Reading a nanobody interface on a KTSC domain, one variant at a time

The target was a KTSC domain-containing protein from Actinomycetota, and the binder was a nanobody, a single antibody domain that reaches its target mainly through three loops, CDR1, CDR2 and CDR3. No laboratory measured anything here: the structures, and every effect on binding, are a model's predictions. Residues are numbered sequentially along each chain.

Target sequence: MIDVRMVPVASSNLAEVGYEGGNLYVRFRSGGLYVYSGVPPATHAALMGAASKGSYLHRFVKLFHPCRRVG

Starting design: QVQLQESGGGLVQAGGSLRLSCAASGSTFPFELMGWYRQAPGKLRELVAAILVDGRTKYADSVKGRFTISRDNAKNTVYLQMNSLKAEDTAVYYCNAANIPRGNIYDYWGQGTQVTVSS

This is the structural model for those sequences.
């Protein structure tokens, strides 16, 4: 059970994003919920300000941070 | 105008070492992301290594333990130390840098430097 605040985002691939304690939570429009660990607060802020959140996630998060599915 | 210039490529015997450098000009601040890609004839360009401005790194599995990426943010320069070179490392190596001004991702590419590893 996830109990972090999830924020809806405007994106073709991402539905919601949450962040707490270095953990970046991403719900995809396909339905999966994933956690990326070790994500700095500045990276979360940059993702939320990105024009294409999917592209940002791919280039600056997925490559550098381990992830796991949690829902 | 951002320009990336690679150097340090050449011909080297298997088991040898090379150090690639890529200096960026036309930017007064460090790039968010810098990295190295390579392309052998008839193959797709593939990631070799990448490094973020804060030092986080990623390596292709095929180069882990042999190659080391580093950067000098003051010089806006990225390096690739390539040790224990193998014939399959032969490729044109391209420098990449990216920034995200105002939320848009801008990528820049060098012209490439040839690395040839002989047996």
């Amino acid at each position: 059970m996830i109990d972090v605040r999830m924020v809806p985002v405007a994106s073709s691939n991402l539905a919601e994003v949450g962040y707490e304690g270095g953990n970046l939570y991403v719900r995809f429009r396909s339905g999966g919920l994933y956690v990326y660990s070790g994500v700095p607060p500045a990276t979360h802020a940059a993702l939320m300000g990105a024009a294409s959140k999917g592209s940002y996630l791919h280039r600056f998060v997925k490559l550098f941070h381990p992830c796991r599915r949690v829902g | 105008q951002v320009q990336l210039q690679e150097s340090g490529g050449g011909l080297v015997q298997a088991g040898g070492s090379l150090r690639l450098s890529c200096a960026a000009s036309g930017s007064t601040f460090p790039f968010e992301l810098m990295g190295w890609y390579r392309q052998a004839p008839g193959k797709l360009r593939e990631l070799v290594a990448a490094i973020l401005v804060d030092g986080r790194t990623k390596y292709a599995d095929s180069v882990k333990g042999r190659f080391t990426i580093s950067r000098d943010n003051a010089k806006n320069t990225v390096y690739l130390q390539m040790n224990s070179l193998k014939a399959e490392d032969t490729a044109v190596y391209y420098c990449n840098a990216a920034n995200i001004p105002r939320g848009n991702i801008y990528d820049y590419w060098g012209q490439g430097t040839q690395v040839t590893v002989s047996s």

In its modelled pose, the starting design sat on a mostly greasy patch of the target's helices, centered on F60, L63 and F64, with Y56 and R59 alongside and loop residues around A51 at the edge. From the binder, L33 in CDR1 and A50 and L52 in CDR2 lay against F64, and L33 also touched F60. E32 rested on F60, and framework residue L47 on L63. In CDR3, I100 and I105 covered Y56 and F60, while D107 formed a salt bridge with the target's R59. The backbone of G103 hydrogen-bonded to the backbone of A51. R56 and K58, both in CDR2, reached the rim, where R56 hydrogen-bonded to T43 and H65.

Each variant below was made from the best design so far and compared with it.

1. The first variant carried I100V, in CDR3. Put simply, I100V was predicted to make this binder stick to the target more tightly. I100 had packed against the target's Y56 and F60, and V100 kept both contacts. Valine is smaller by one carbon but just as greasy, so it may simply have fitted the space better. I100V was carried forward.

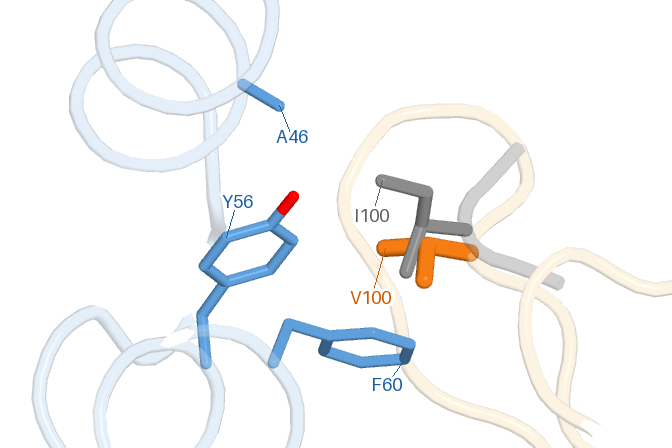
Close-up of I100V, with the old side chain in gray, the new one in orange and the target's A46, Y56 and F60 in blue. The close-ups each come from a single predicted structure, whose polar contacts are dashed; a bond that most other predictions lack is treated as absent in the text.

2. Next came L33G, in CDR1. The interface with the target after L33G was predicted to be far less stable. L33 had lain against F60 and F64, two aromatic residues at the heart of the target's patch. The model could not place G33 reliably, so its contacts cannot be read. Glycine has no side chain to cover those rings, which probably explains the loss. The best design so far kept L33.

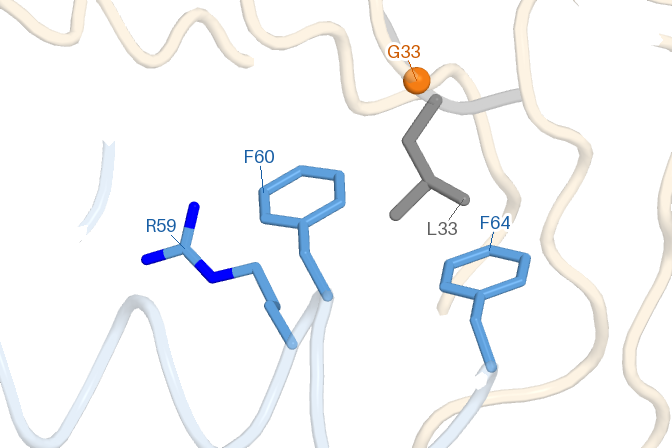
Close-up of L33G, with the target's R59, F60 and F64.

3. The third variant carried L52I, in CDR2. In the model, L52I rendered the binder much less sticky toward the target. In the best design so far, L52 touched both F60 and F64; the position of I52 was uncertain. Leucine and isoleucine are equally greasy and equal in size, differing only in where they branch, so shape is the likely issue. L52 stayed.

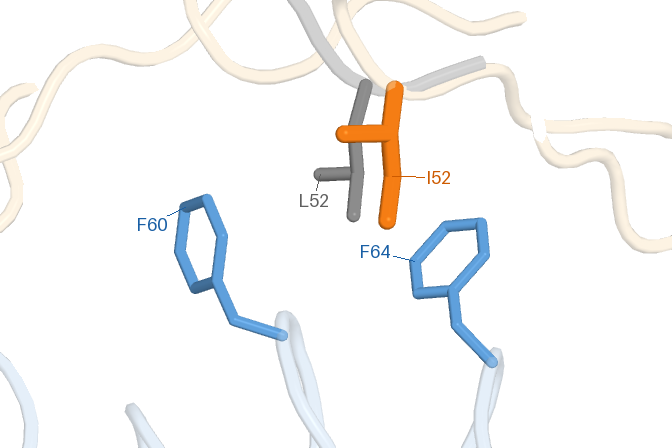
Close-up of L52I, with the target's F60 and F64.

4. This variant paired A50F, in CDR2, with G103K, in CDR3. With both installed, the binder was predicted to prove a far inferior one. A50 had made a small greasy contact with the target's F64, and G103 had bonded backbone to backbone with A51. Neither new residue was placed with confidence. Both are much bulkier than what they replaced, so crowding is a fair suspicion, but the pair cannot say which substitution did the harm. Neither was kept.

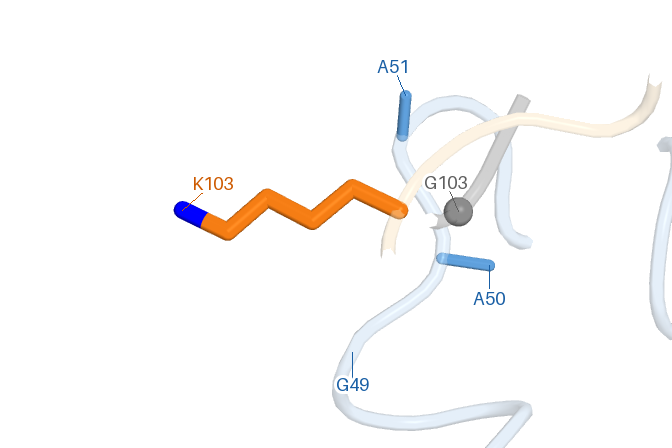
Close-up of G103K, with the target's G49, A50 and A51.

5. Here L52F, in CDR2, was combined with G103V, in CDR3. The L52F and G103V changes together seemed, by prediction, to hurt badly. L52 had covered F60 and F64, and G103 had held the backbone bond to the target's A51; the model was unsure where either replacement would sit. Phenylalanine is greasy like leucine but larger, and valine adds bulk where glycine had none. Either could have been at fault. The best design so far was unchanged.

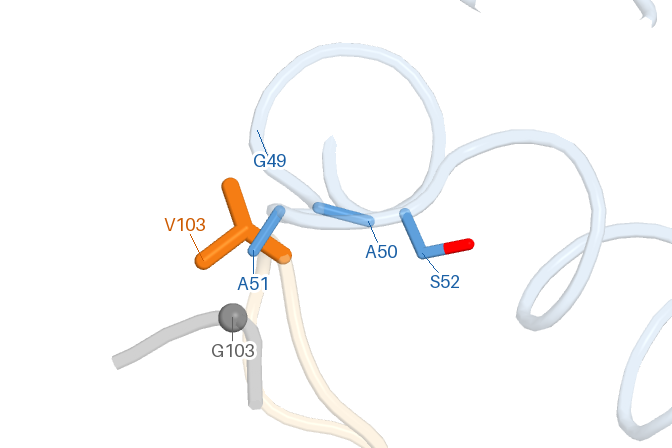
Close-up of G103V, the variant laid onto the earlier design's pose, with the target's G49, A50, A51 and S52.

6. The sixth variant joined E32R, in CDR1, to A98T, in CDR3. Put simply, the pair was predicted to make this binder stick to the target less tightly. E32 had rested on F60, and A98 had only grazed R59 and F60. Neither R32 nor T98 had a dependable position. E32R swaps a negative charge for a positive one on a surface that includes the target's positive R59, which may have contributed, but the two effects were not separated. E32 and A98 both stayed.

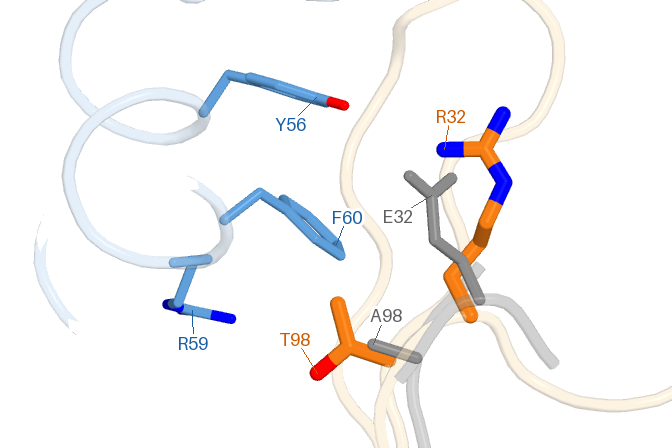
Close-up of E32R and A98T, with the target's Y56, R59 and F60.

7. The next variant carried I105L, in CDR3. The interface with the target after I105L was predicted to be less stable. I105 had touched S55 and F60; L105 kept F60 but lost S55. The two side chains match in size and greasiness, so the different branching probably suited this spot less well. The best design so far kept I105.

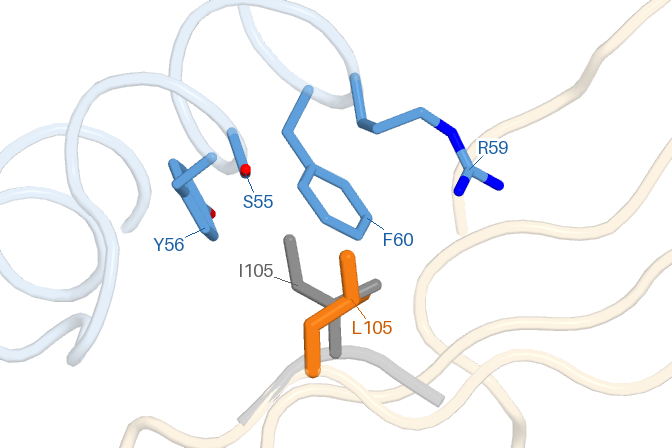
Close-up of I105L, with the target's S55, Y56, R59 and F60.

8. This variant carried D107E, also in CDR3. In the model, D107E rendered the binder stickier toward the target. D107 had formed a salt bridge with the target's R59, and E107 formed it too. Glutamate has the same negative charge on a side chain one carbon longer, and that extra reach may have suited the arginine. D107E joined I100V in the best design so far.

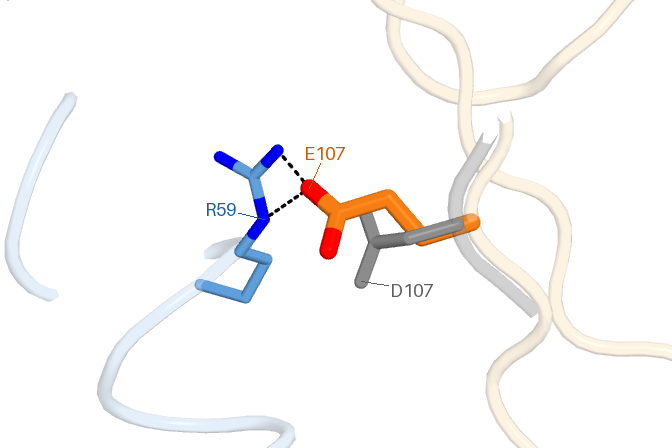
Close-up of D107E, with the target's R59.

9. The ninth variant carried K58R, in CDR2. With K58R installed, the binder was predicted to prove an equivalent one. K58 had lain along L63 and F64. R58 did the same and added a hydrogen bond from its side chain to the backbone of the target's L63. Both residues are long and positively charged, which fits a small effect, and the extra bond brought no visible gain. K58 stayed for the time being.

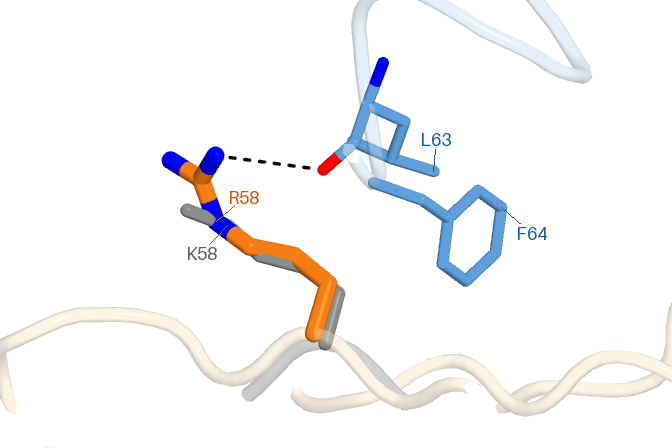
Close-up of K58R, with the target's L63 and F64.

10. Here E32W, in CDR1, was paired with L52F, in CDR2. The E32W and L52F changes together seemed, by prediction, to hurt badly. E32 had hydrogen-bonded to the target's Y56 and rested on F60, while L52 had covered F60 and F64. Neither aromatic replacement settled into a trustworthy position. Both are larger than the originals, and tryptophan also gives up a negative charge, but the blame cannot be divided. Neither was carried forward.

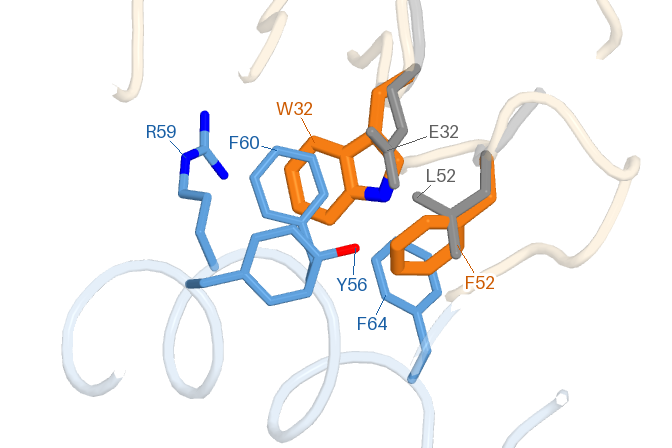
Close-up of E32W and L52F, the variant laid onto the earlier design's pose, with the target's Y56, R59, F60 and F64.

11. This variant carried E107R, in CDR3. Put simply, E107R was predicted to make this binder stick to the target much less tightly. E107 had held the salt bridge to R59. R107 still lay against that residue, but now two positive charges faced each other, and their repulsion is the likely reason. E107 stayed.

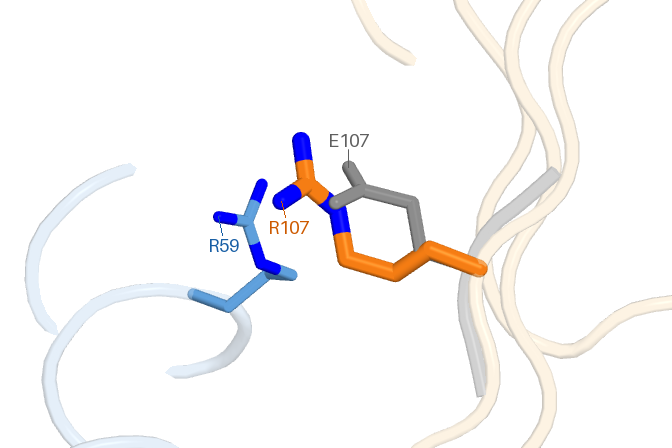
Close-up of E107R, with the target's R59.

12. The next variant carried L52Y, in CDR2. The interface with the target after L52Y was predicted to be far less stable. L52 had covered F60 and F64, and Y52 could not be placed with confidence. Tyrosine is bulkier than leucine and carries a polar hydroxyl, either of which could have suited this greasy spot poorly. The best design so far kept L52.

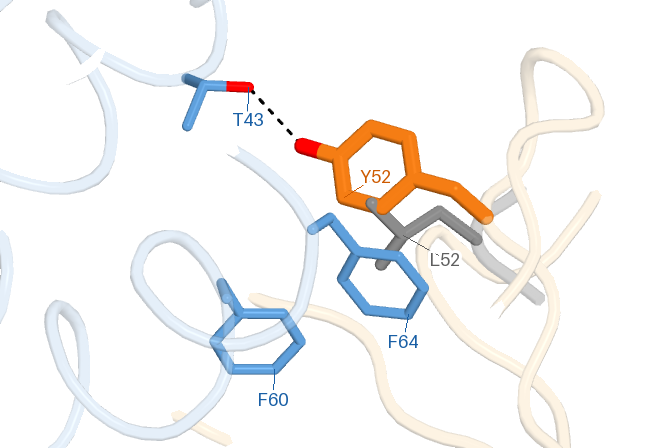
Close-up of L52Y, with the target's T43, F60 and F64.

13. The same position was then given L52N. In the model, L52N rendered the binder less sticky toward the target. N52 still touched F64 but lost F60. Around it, L47 let go of L63, and R56 gave up P40 and its hydrogen bond to T43, gaining F64 and a bond to the backbone of G38. E32 picked up Y56. Asparagine is polar, a probable mismatch for the target's phenylalanines. L52 remained.

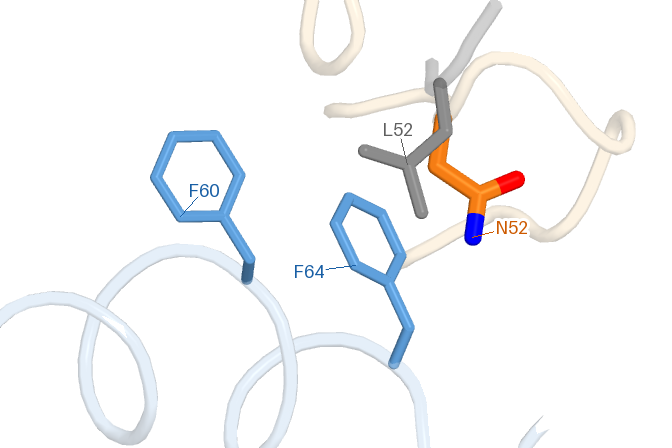
Close-up of L52N, with the target's F60 and F64.

14. This variant carried T57I, in CDR2. With T57I installed, the binder was predicted to prove a superior one. T57 had only brushed the target's F64, and I57 did no more. Isoleucine is greasier than threonine, but the contacts do not explain the gain. T57I was carried forward.

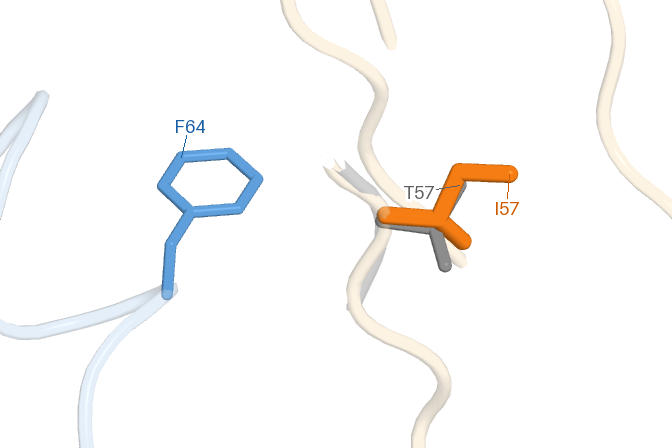
Close-up of T57I, with the target's F64.

15. Here K58R, in CDR2, returned together with A98L, in CDR3. The K58R and A98L changes together seemed, by prediction, to help. R58 kept L63 and F64 and again bonded to the backbone of L63. A98 had merely grazed R59 and F60, whereas L98 packed firmly against both; N96 lost its hydrogen bond to R59. K58R alone had been neutral in an earlier background, so the larger, greasier L98 may have mattered more, though A98L was never tried alone. Both were carried forward.

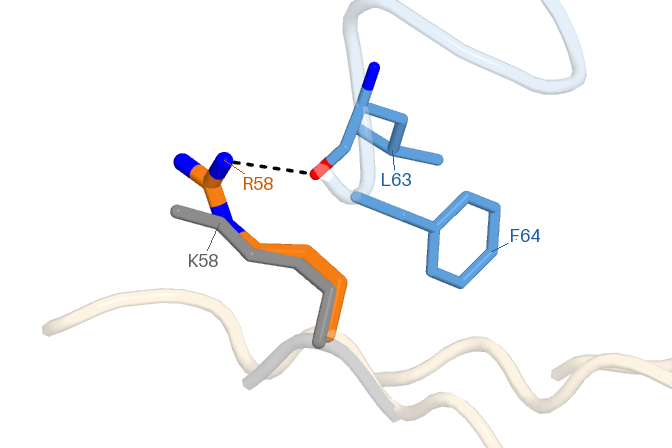
Close-up of K58R, with the target's L63 and F64.

16. This variant combined I51T and L52Y, neighbors in CDR2. Put simply, the pair was predicted to make this binder stick to the target much less tightly. I51 had only skimmed F64, while L52 had covered F60 and F64; neither new residue had a reliable position. L52Y had done similar damage alone, so it could account for much of this result, leaving the share of I51T unknown. Both original residues stayed.

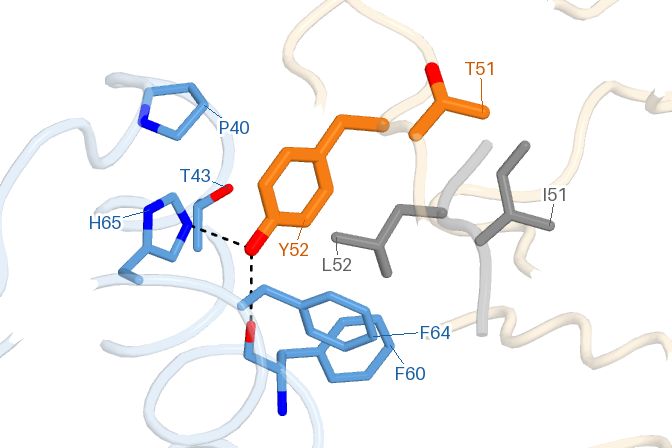
Close-up of I51T and L52Y, with the target's P40, T43, F60, F64 and H65.

17. The last variant paired N99I with N104V, both in CDR3. The interface with the target after these two substitutions was predicted to be more stable. N99 had made no steady contact with the target, and neither did I99. N104 had brushed A51, as V104 did. Meanwhile V100 lost its contact with Y56. Both substitutions replaced a polar side chain with a greasy one, but the contacts do not explain the gain or divide it between them. Both were kept.

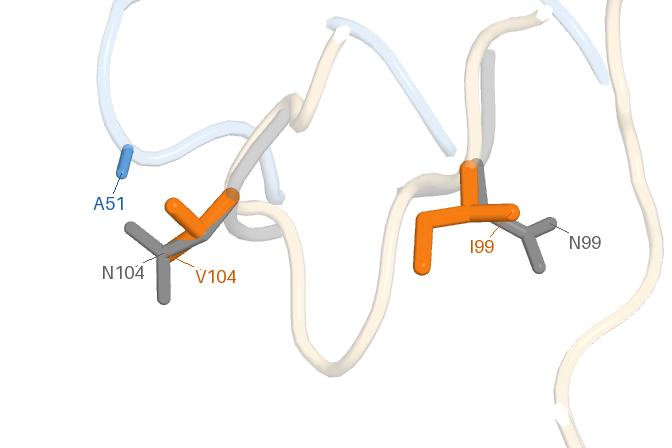
Close-up of N99I and N104V, with the target's A51.

The overall best was therefore the design from this last variant, carrying I100V, D107E, T57I, K58R, A98L, N99I and N104V. It was predicted to bind far better than the starting design, through an interface the model placed with confidence.

Final design: QVQLQESGGGLVQAGGSLRLSCAASGSTFPFELMGWYRQAPGKLRELVAAILVDGRIRYADSVKGRFTISRDNAKNTVYLQMNSLKAEDTAVYYCNALIVPRGVIYEYWGQGTQVTVSS

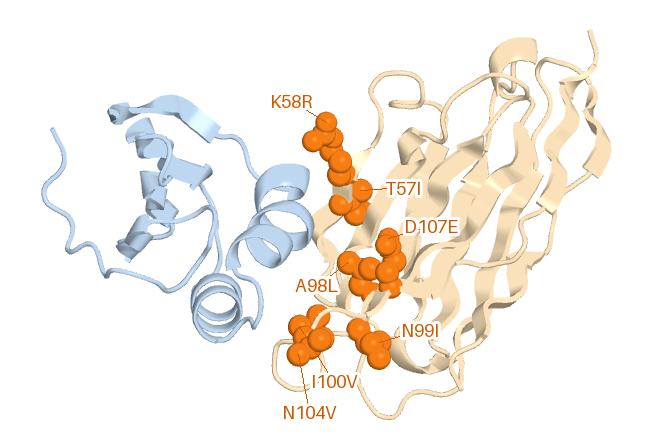
The whole final complex, with the target in pale blue, the binder in pale orange and the side chains that differ from the start as orange spheres.

What does this target want from a binder? The predictions favor a greasy center with a well-placed negative charge beside it. L33 and L52 should stay leucine against F60 and F64. At 52, isoleucine, tyrosine and asparagine each failed alone, and phenylalanine appeared only in failing pairs, so greasiness by itself is not enough. Position 105 favors isoleucine over leucine, and position 100 favors valine over isoleucine. Position 107 needs a negative charge facing R59, with glutamate preferred to aspartate and arginine to be avoided.

Other lessons are less certain. Leucine at 98 looks useful, and arginine at 58 looks at least harmless. Keeping E32, A50 and G103 is the cautious choice, since their replacements did badly, but only ever in pairs. The gains with I57, and with I99 and V104 together, are worth keeping, though the contacts do not say why they arose.